A glutamate sat beside a lysine in a loop of the target, the archaeal UPF0235 protein AYK25_04275, next to strands bearing both polar and hydrophobic side chains. The binder was a nanobody.

Target sequence: MTSFTEAIKESKEGALLYLIVAPRSSQTVFPYKFNQWRKSIEIKVASAAKDNKANTEMIETLARFFQLSSNDVIIVNGEKSKEKIVCLRKVSKEIVIEKLKRFIHE

Starting nanobody: QLQLVESGGGLVQAGGSLRLSCTASGFFLDMGWFRQGPGKEREFVASISVLGTSTYYADSVKGRFTISRDNAKNTLYLQMNSLKSEDTAVYYCATSDYDPYGPMKESDFEYWGKGTRVTVSS

A model of the two together, with the target as the first chain:
């Protein structure tokens, strides 16, 4: 019943993506997997959580994956939390789902 | 536990200004203000999108009221200038996880605060 699409919501400005960030990973991975309990997609980043380095790596990783400028990946909530909400400006929920479905094994 | 708590209401003279705040217990998508005057139905005042790039106002408040939000603080604001006696009402904060476009009807909002009273004296 629960699907990774529950981590994605439409908004006027673009798709919202619900994420759980794991810092200090051996390698950067996005998408890693869907967390059914938190209804969020997991992303692993190599950077430490300190000094916004994990946030910067997350933004750059998402920008590359969705073929966006880093300026179009905006943290809307959870700047200092592992649980984040990010807006992908000018991208529809449908496009986000299409790009993710090949990489997420539920 | 979901909570929306309004503050900043009070008594103000016509022509004056007041700023309302609404602190939410968590992150919400679209947020808005409604008001209910004495003996009247609750009516839409203003709403704002997630990033604040889309704002909507009732005609009766356009140019006098400004809606804004601070997502880091989960707080919604309403700056009310050039207040009139007609603005006397209980003001309610409302929010939705509903995903629509366009103006916000009362039925689009799922969560409501208890309201803060604004009285504008002449």
């Amino acid at each position: 019943m629960t699907s990774f699409t529950e981590a994605i919501k439409e908004s006027k400005e673009g798709a919202l993506l619900y994420l759980i960030v794991a810092p200090r990973s051996s390698q950067t991975v996005f998408p890693y997997k869907f967390n059914q309990w938190r209804k969020s997609i997991e992303i692993k980043v190599a950077s430490a959580a300190k000094d916004n380095k994990a946030n910067t790596e997350m933004i750059e990783t998402l920008a590359r994956f969705f073929q966006l400028s880093s300026n179009d990946v905006i943290i809307v909530n959870g700047e200092k939390s592992k649980e984040k909400i990010v807006c992908l400006r000018k991208v529809s929920k449908e496009i986000v789902i299409e790009k993710l479905k090949r990489f997420i094994h539920e | 536990q979901l909570q929306l708590v309004e503050s900043g209401g009070g008594l103000v003279q016509a022509g004056g200004s007041l700023r309302l705040s609404c602190t939410a217990s968590g992150f919400f998508l679209d947020m808005g203000w409604f008001r209910q005057g004495p003996g009247k139905e609750r009516e839409f005042v203003a709403s704002i999108s997630v990033l604040g790039t889309s704002t909507y106002y009732a005609d009766s408040v356009k140019g006098r009221f400004t809606i804004s939000r601070d997502n880091a603080k989960n707080t919604l604001y309403l700056q009310m200038n050039s207040l009139k006696s007609e603005d006397t009402a209980v003001y309610y904060c409302a929010t939705s996880d509903y995903d629509p476009y366009g103006p916000m009807k009362e039925s689009d909002f799922e969560y409501w605060g208890k309201g803060t009273r604004v009285t504008v004296s002449s």

Nothing was measured in a laboratory: the structures were predicted, and each effect was judged from the computed interface. Numbering ran sequentially along each chain, not by an antibody scheme. Each step mutated the best design so far, called the reference, and only improvements were carried forward.

## Step 1: L51R and Y56I

The starting nanobody had no reliable pose, so its Leu51 and Tyr56 had no assignable contacts. The predicted verdict on L51R with Y56I was detrimental. The variant could not be placed reliably either, leaving no contacts to explain the decline.

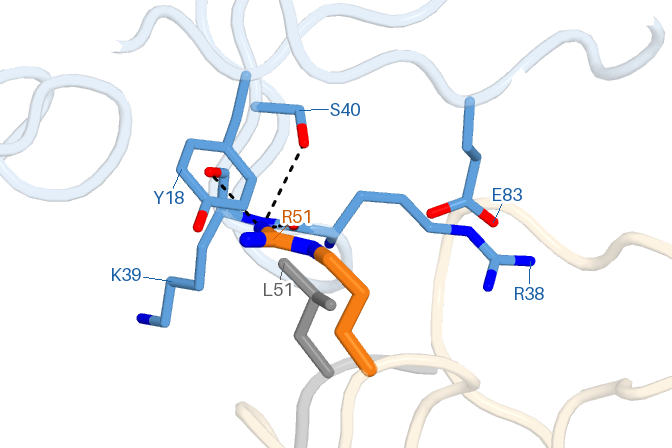
L51R, with the old binder laid onto the new pose, the old side chain in gray, the new in orange, and target Tyr18, Arg38, Lys39, Ser40 and Glu83 in blue. Only one of the repeated predictions is pictured each time, with dashes for its possible hydrogen bonds; some don't hold up in repeat predictions, and the text doesn't count them.

## Step 2: Y101P

Binder Tyr101 likewise had no known partners. Y101P was predicted to make the nanobody bind far more tightly, and the variant became the reference. A credible pose emerged, although Pro101 itself made no steady target contact. Proline restricts the backbone, so it may have held its loop in a shape suited to docking.

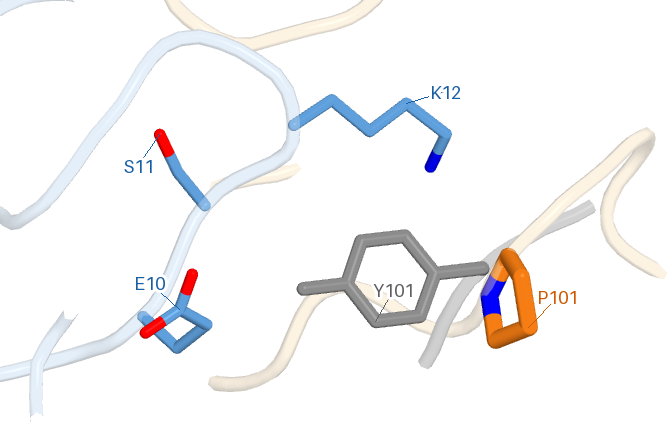
Y101P, shown with target Glu10, Ser11 and Lys12.

## Step 3: M104V

Binder Met104 had no lasting contact with the target. With M104V, the binder appeared in the model to bind about as tightly, and methionine stayed. Valine was equally uninvolved, which probably explained the indifference.

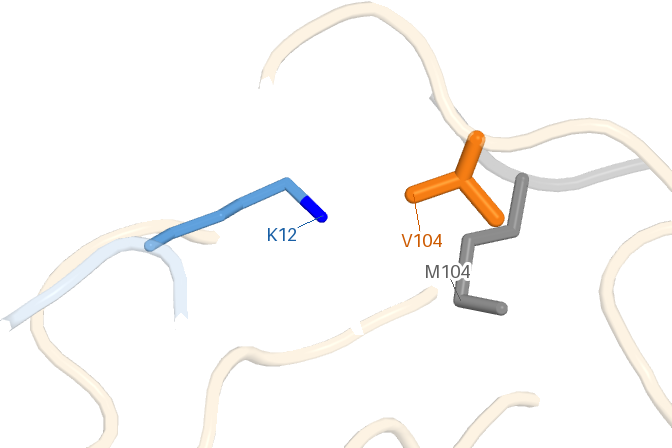
M104V, shown with target Lys12.

## Step 4: V50R

Binder Val50 rested against target Leu16 and Val76. The V50R variant was predicted to bind far less tightly than the reference. No dependable pose remained, plausibly because a long, charged side chain could not settle on that hydrophobic patch.

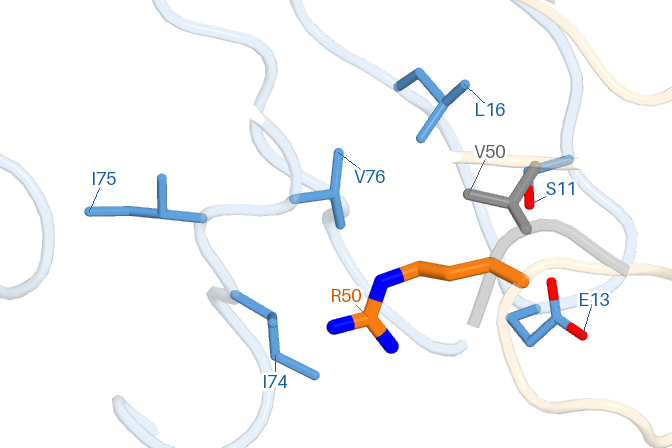
V50R, with target residues including Glu13, Leu16 and Val76.

## Step 5: F27L and L51R

Binder Phe27 lay against target Val76, Asn77 and Ile85. Binder Leu51 touched target Glu13, Ile74, Cys87 and Arg89, with a backbone hydrogen bond to Glu13. Together, F27L and L51R were computed to be highly detrimental. The pose became uncertain; losing the ring or adding the charge could have been responsible.

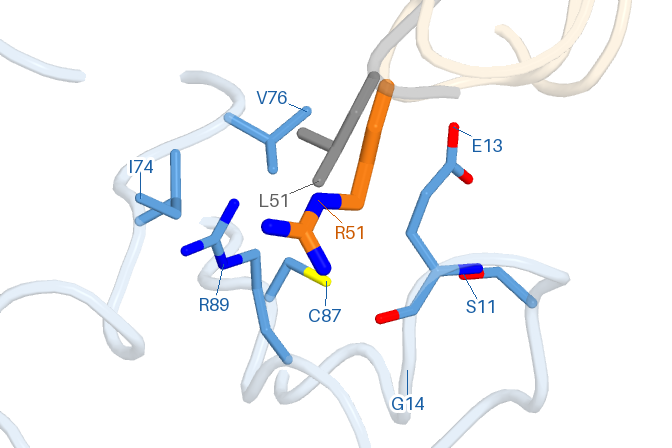
L51R, with the variant laid onto the earlier pose and target residues including Glu13, Ile74, Cys87 and Arg89.

## Step 6: L51I

L51I moved the branch point of the binder leucine that met target Glu13, Ile74, Cys87 and Arg89. It was expected to weaken binding relative to the reference. Ile51 touched target Glu13, Val76 and Cys87, but binder positions 51, 52 and 53 lost their backbone hydrogen bonds to Glu13. Branching nearer the backbone may have distorted this loop, and new bonds elsewhere, including binder Ser54 to Glu13, apparently did not compensate.

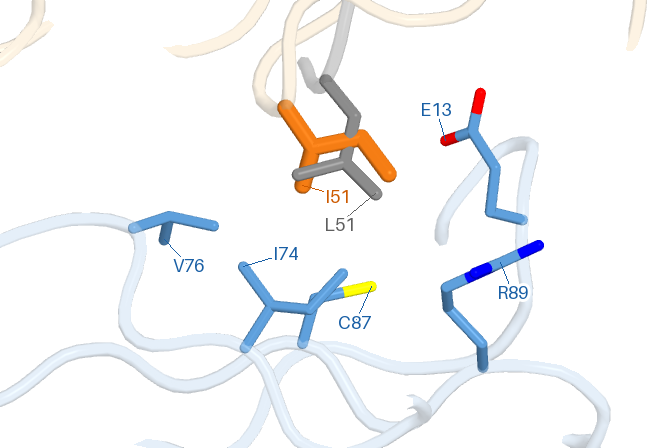
L51I, shown with target Glu13, Ile74, Val76, Cys87 and Arg89.

## Step 7: G52Y

Binder Gly52 made a backbone hydrogen bond to target Glu13. With G52Y, modelled binding was far weaker. The nanobody had no settled position, suggesting that the loop needed glycine's small size or its unusual backbone freedom.

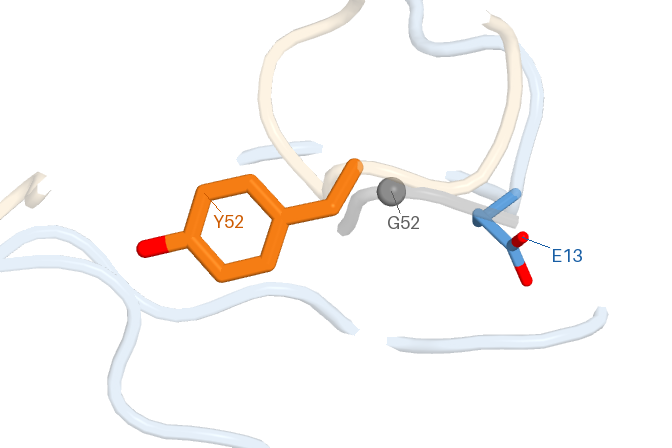
G52Y, shown with target Glu13.

## Step 8: L29A and S49E

Binder Leu29 contacted target Lys9 and Leu16, while binder Ser49 hydrogen-bonded to target Glu13. The variant carrying L29A and S49E was predicted to bind far less tightly than the reference. It gave no trustworthy pose. Alanine offered less packing surface and the new glutamate may have repelled Glu13, but their effects could not be separated.

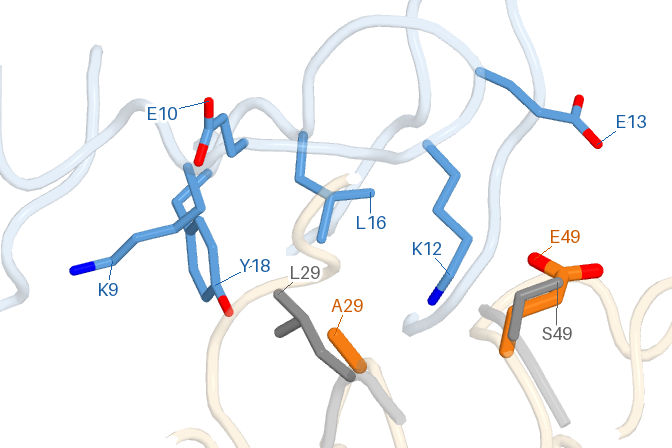
L29A and S49E, with target residues including Lys9, Lys12, Glu13 and Leu16.

## Step 9: G52H

G52H put histidine in place of the binder glycine whose backbone bonded to target Glu13. The computed verdict was strongly detrimental. As with tyrosine, no reliable pose was found, consistent with a position that could not accommodate a bulky ring.

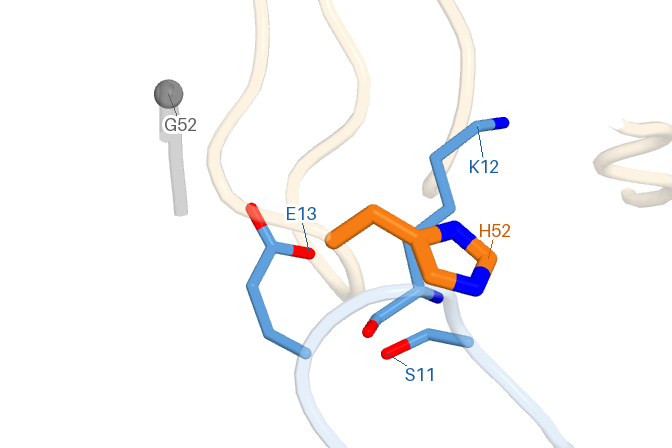
G52H, with the variant laid onto the earlier pose and target Ser11, Lys12 and Glu13 drawn.

## Step 10: F27Y

F27Y added a hydroxyl to the binder ring lying on target Val76, Asn77 and Ile85. It was predicted to leave the nanobody a far weaker binder than the reference. The pose was no longer well defined. Perhaps the hydroxyl lacked room, or would have been buried without a hydrogen-bonding partner.

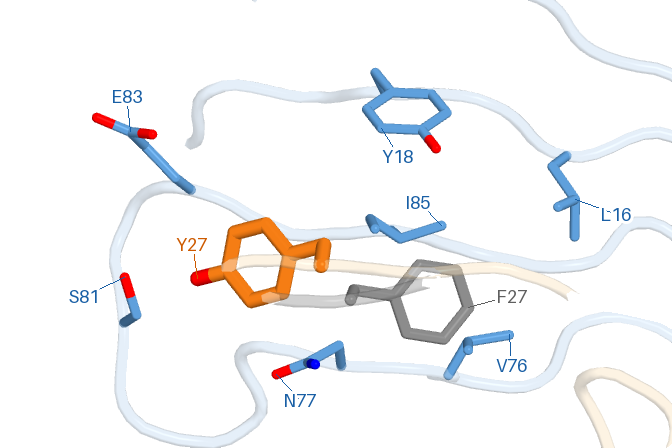
F27Y, with target residues including Val76, Asn77 and Ile85.

## Step 11: L29I

Binder Leu29 leaned on target Lys9 and Leu16. With L29I, the binder appeared in the model to bind more tightly, and this became the reference. Ile29 kept the same partners. Binder Val50 gained contact with target Ser11, and binder Leu51 with target Val76, which binder Asn71 no longer touched. The altered shape may have seated the neighbouring loop more snugly.

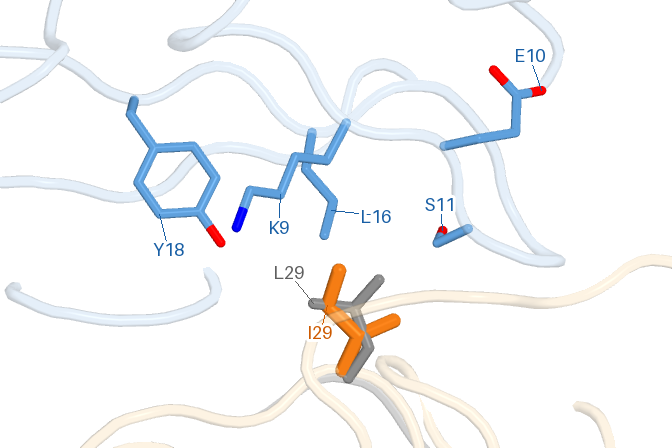
L29I, with target residues including Lys9, Ser11 and Leu16.

## Step 12: S49F

Binder Ser49 now touched target Lys12 as well as hydrogen-bonding to Glu13. The S49F variant had far weaker predicted binding than the reference. It could not be docked with confidence, probably because phenylalanine added bulk while removing the bonding hydroxyl.

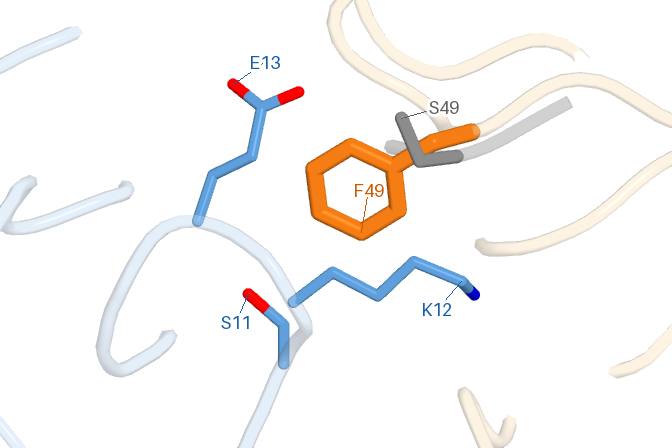
S49F, shown with target Ser11, Lys12 and Glu13.

## Step 13: D30G

Binder Asp30 only grazed target Lys12. D30G was computed to be inconsequential and was not kept. Gly30 had no persistent contact. Binder Val50 and Gly102 gained backbone hydrogen bonds to target Glu13 and Lys12 respectively, while Val50 left target Val76 and binder Asp99 lost its bond to the Lys12 backbone. These shifts may have cancelled out.

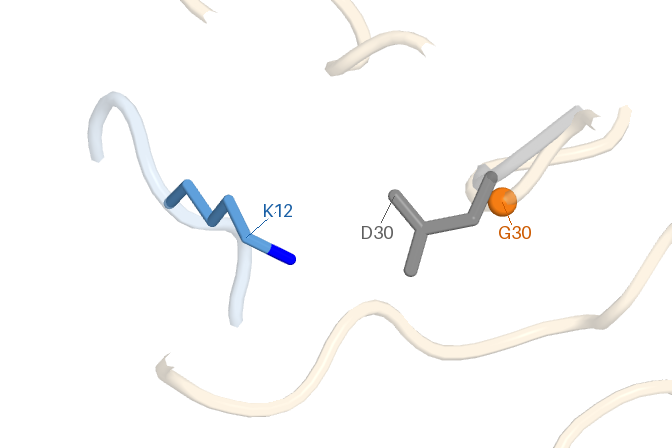
D30G, shown with target Lys12.

## Step 14: S49V

S49V replaced the binder serine that engaged target Lys12 and Glu13 with a compact hydrophobic residue. It was expected to weaken binding greatly relative to the reference. Val49 touched both partners but lacked the hydrogen bond, and binder Val50 and Leu51 came off target Val76. A new backbone bond from Val50 to Glu13 was apparently a poor exchange.

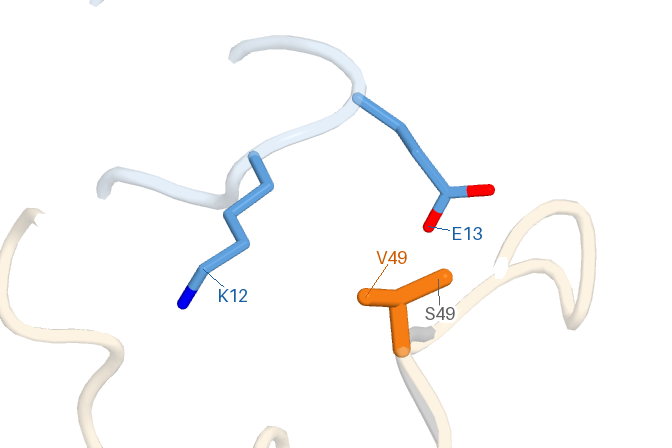
S49V, shown with target Lys12 and Glu13.

## Step 15: S49Y

Binder Ser49, beside target Lys12 and bonded to Glu13, was next changed to tyrosine. With S49Y, modelled binding was much looser. Tyr49 touched both residues without hydrogen-bonding. Binder Val50 and Ser54 gained bonds to Glu13, but Val50 and Leu51 again left target Val76. The position seemed to need a hydroxyl on a short side chain.

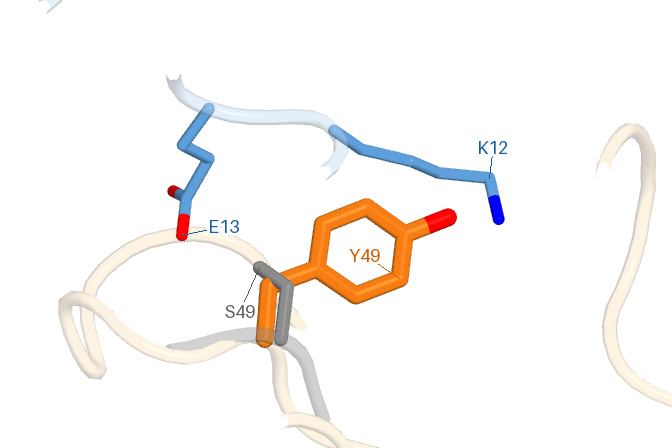
S49Y, shown with target Lys12 and Glu13.

## Step 16: I29T

Binder Ile29 sat against target Lys9 and Leu16. The I29T variant was predicted to bind less tightly than the reference. Thr29 touched target Ser11 instead, and the contacts gained in step 11 disappeared. Threonine branches as isoleucine does, so hydrophobic bulk probably mattered in addition to shape.

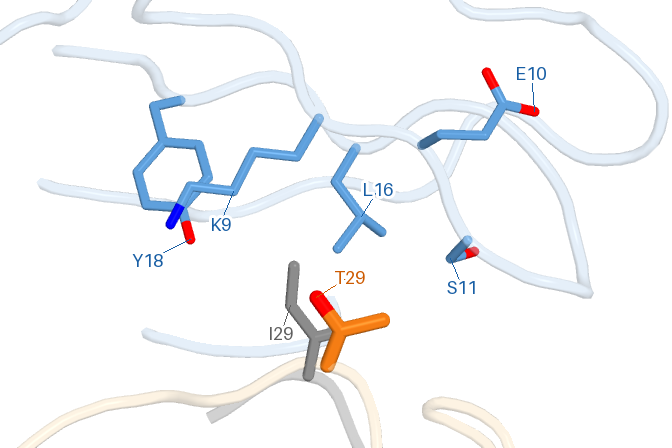
I29T, with target residues including Lys9, Ser11 and Leu16.

## Step 17: L51D

Binder Leu51 spanned target Glu13, Ile74, Val76, Cys87 and Arg89, with its backbone bonded to Glu13. The predicted verdict on L51D was severely detrimental. No convincing pose survived. Despite the nearby arginine, a short acid probably suited neither the hydrophobic surface nor the glutamate.

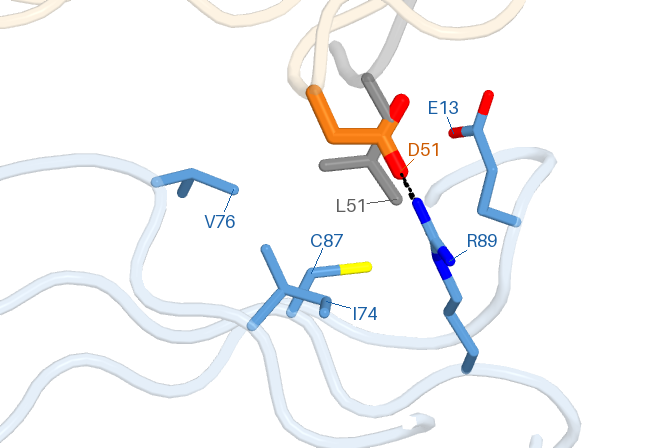
L51D, shown with target Glu13, Ile74, Val76, Cys87 and Arg89.

## Step 18: F28G and G102E

Binder Phe28 had no consistent target contact, and binder Gly102 just brushed target Lys12. F28G with G102E was predicted to strengthen binding, and both were carried forward. Neither new residue held a steady contact. Binder Val50 gained a backbone hydrogen bond to target Glu13 and binder Pro103 met target Lys12, while binder Leu51 left target Val76. The benefit was probably indirect and could not be assigned to either mutation.

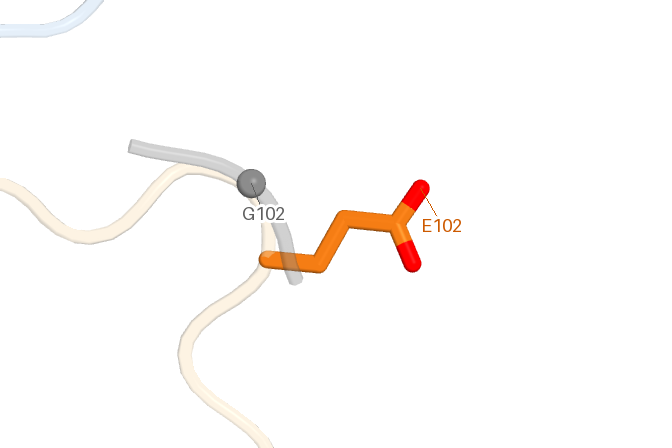
G102E, with the old binder laid onto the new pose and no target residue close enough to draw.

## The final design

The best design carried F28G, L29I, Y101P and G102E. It had a confidently modelled interface and far stronger predicted binding than the start.

Final sequence: QLQLVESGGGLVQAGGSLRLSCTASGFGIDMGWFRQGPGKEREFVASISVLGTSTYYADSVKGRFTISRDNAKNTLYLQMNSLKSEDTAVYYCATSDYDPPEPMKESDFEYWGKGTRVTVSS

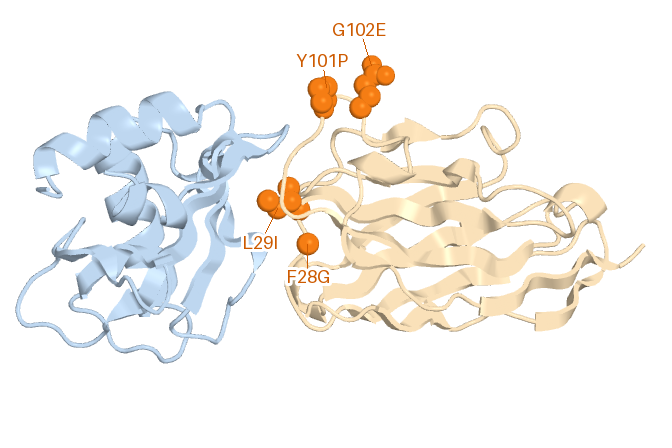
The final complex, with the target in pale blue, the binder in pale orange and side chains differing from the start as orange spheres.

The predictions favored a binder that surrounded target Glu13 with hydrogen bonds, from the side chains of Ser49 and Thr53 and the backbone of residues 50 to 53. Target Lys12 formed salt bridges with binder Asp30 and Asp99, although Asp30 had been dispensable in an earlier reference. Binder Tyr56, Pro100 and Pro103 also met that lysine, while binder Asn71 and Asn74 hydrogen-bonded to target Asn77.

Over the target's strands, the predictions favored closely fitted hydrophobic side chains on the binder: phenylalanine at 27, isoleucine at 29, valine at 50 and leucine at 51. They also favored proline at 101, apparently for loop shape. They disfavored charge at 50 or 51, larger replacements for Ser49, rings at 52, tyrosine at 27 and threonine at 29.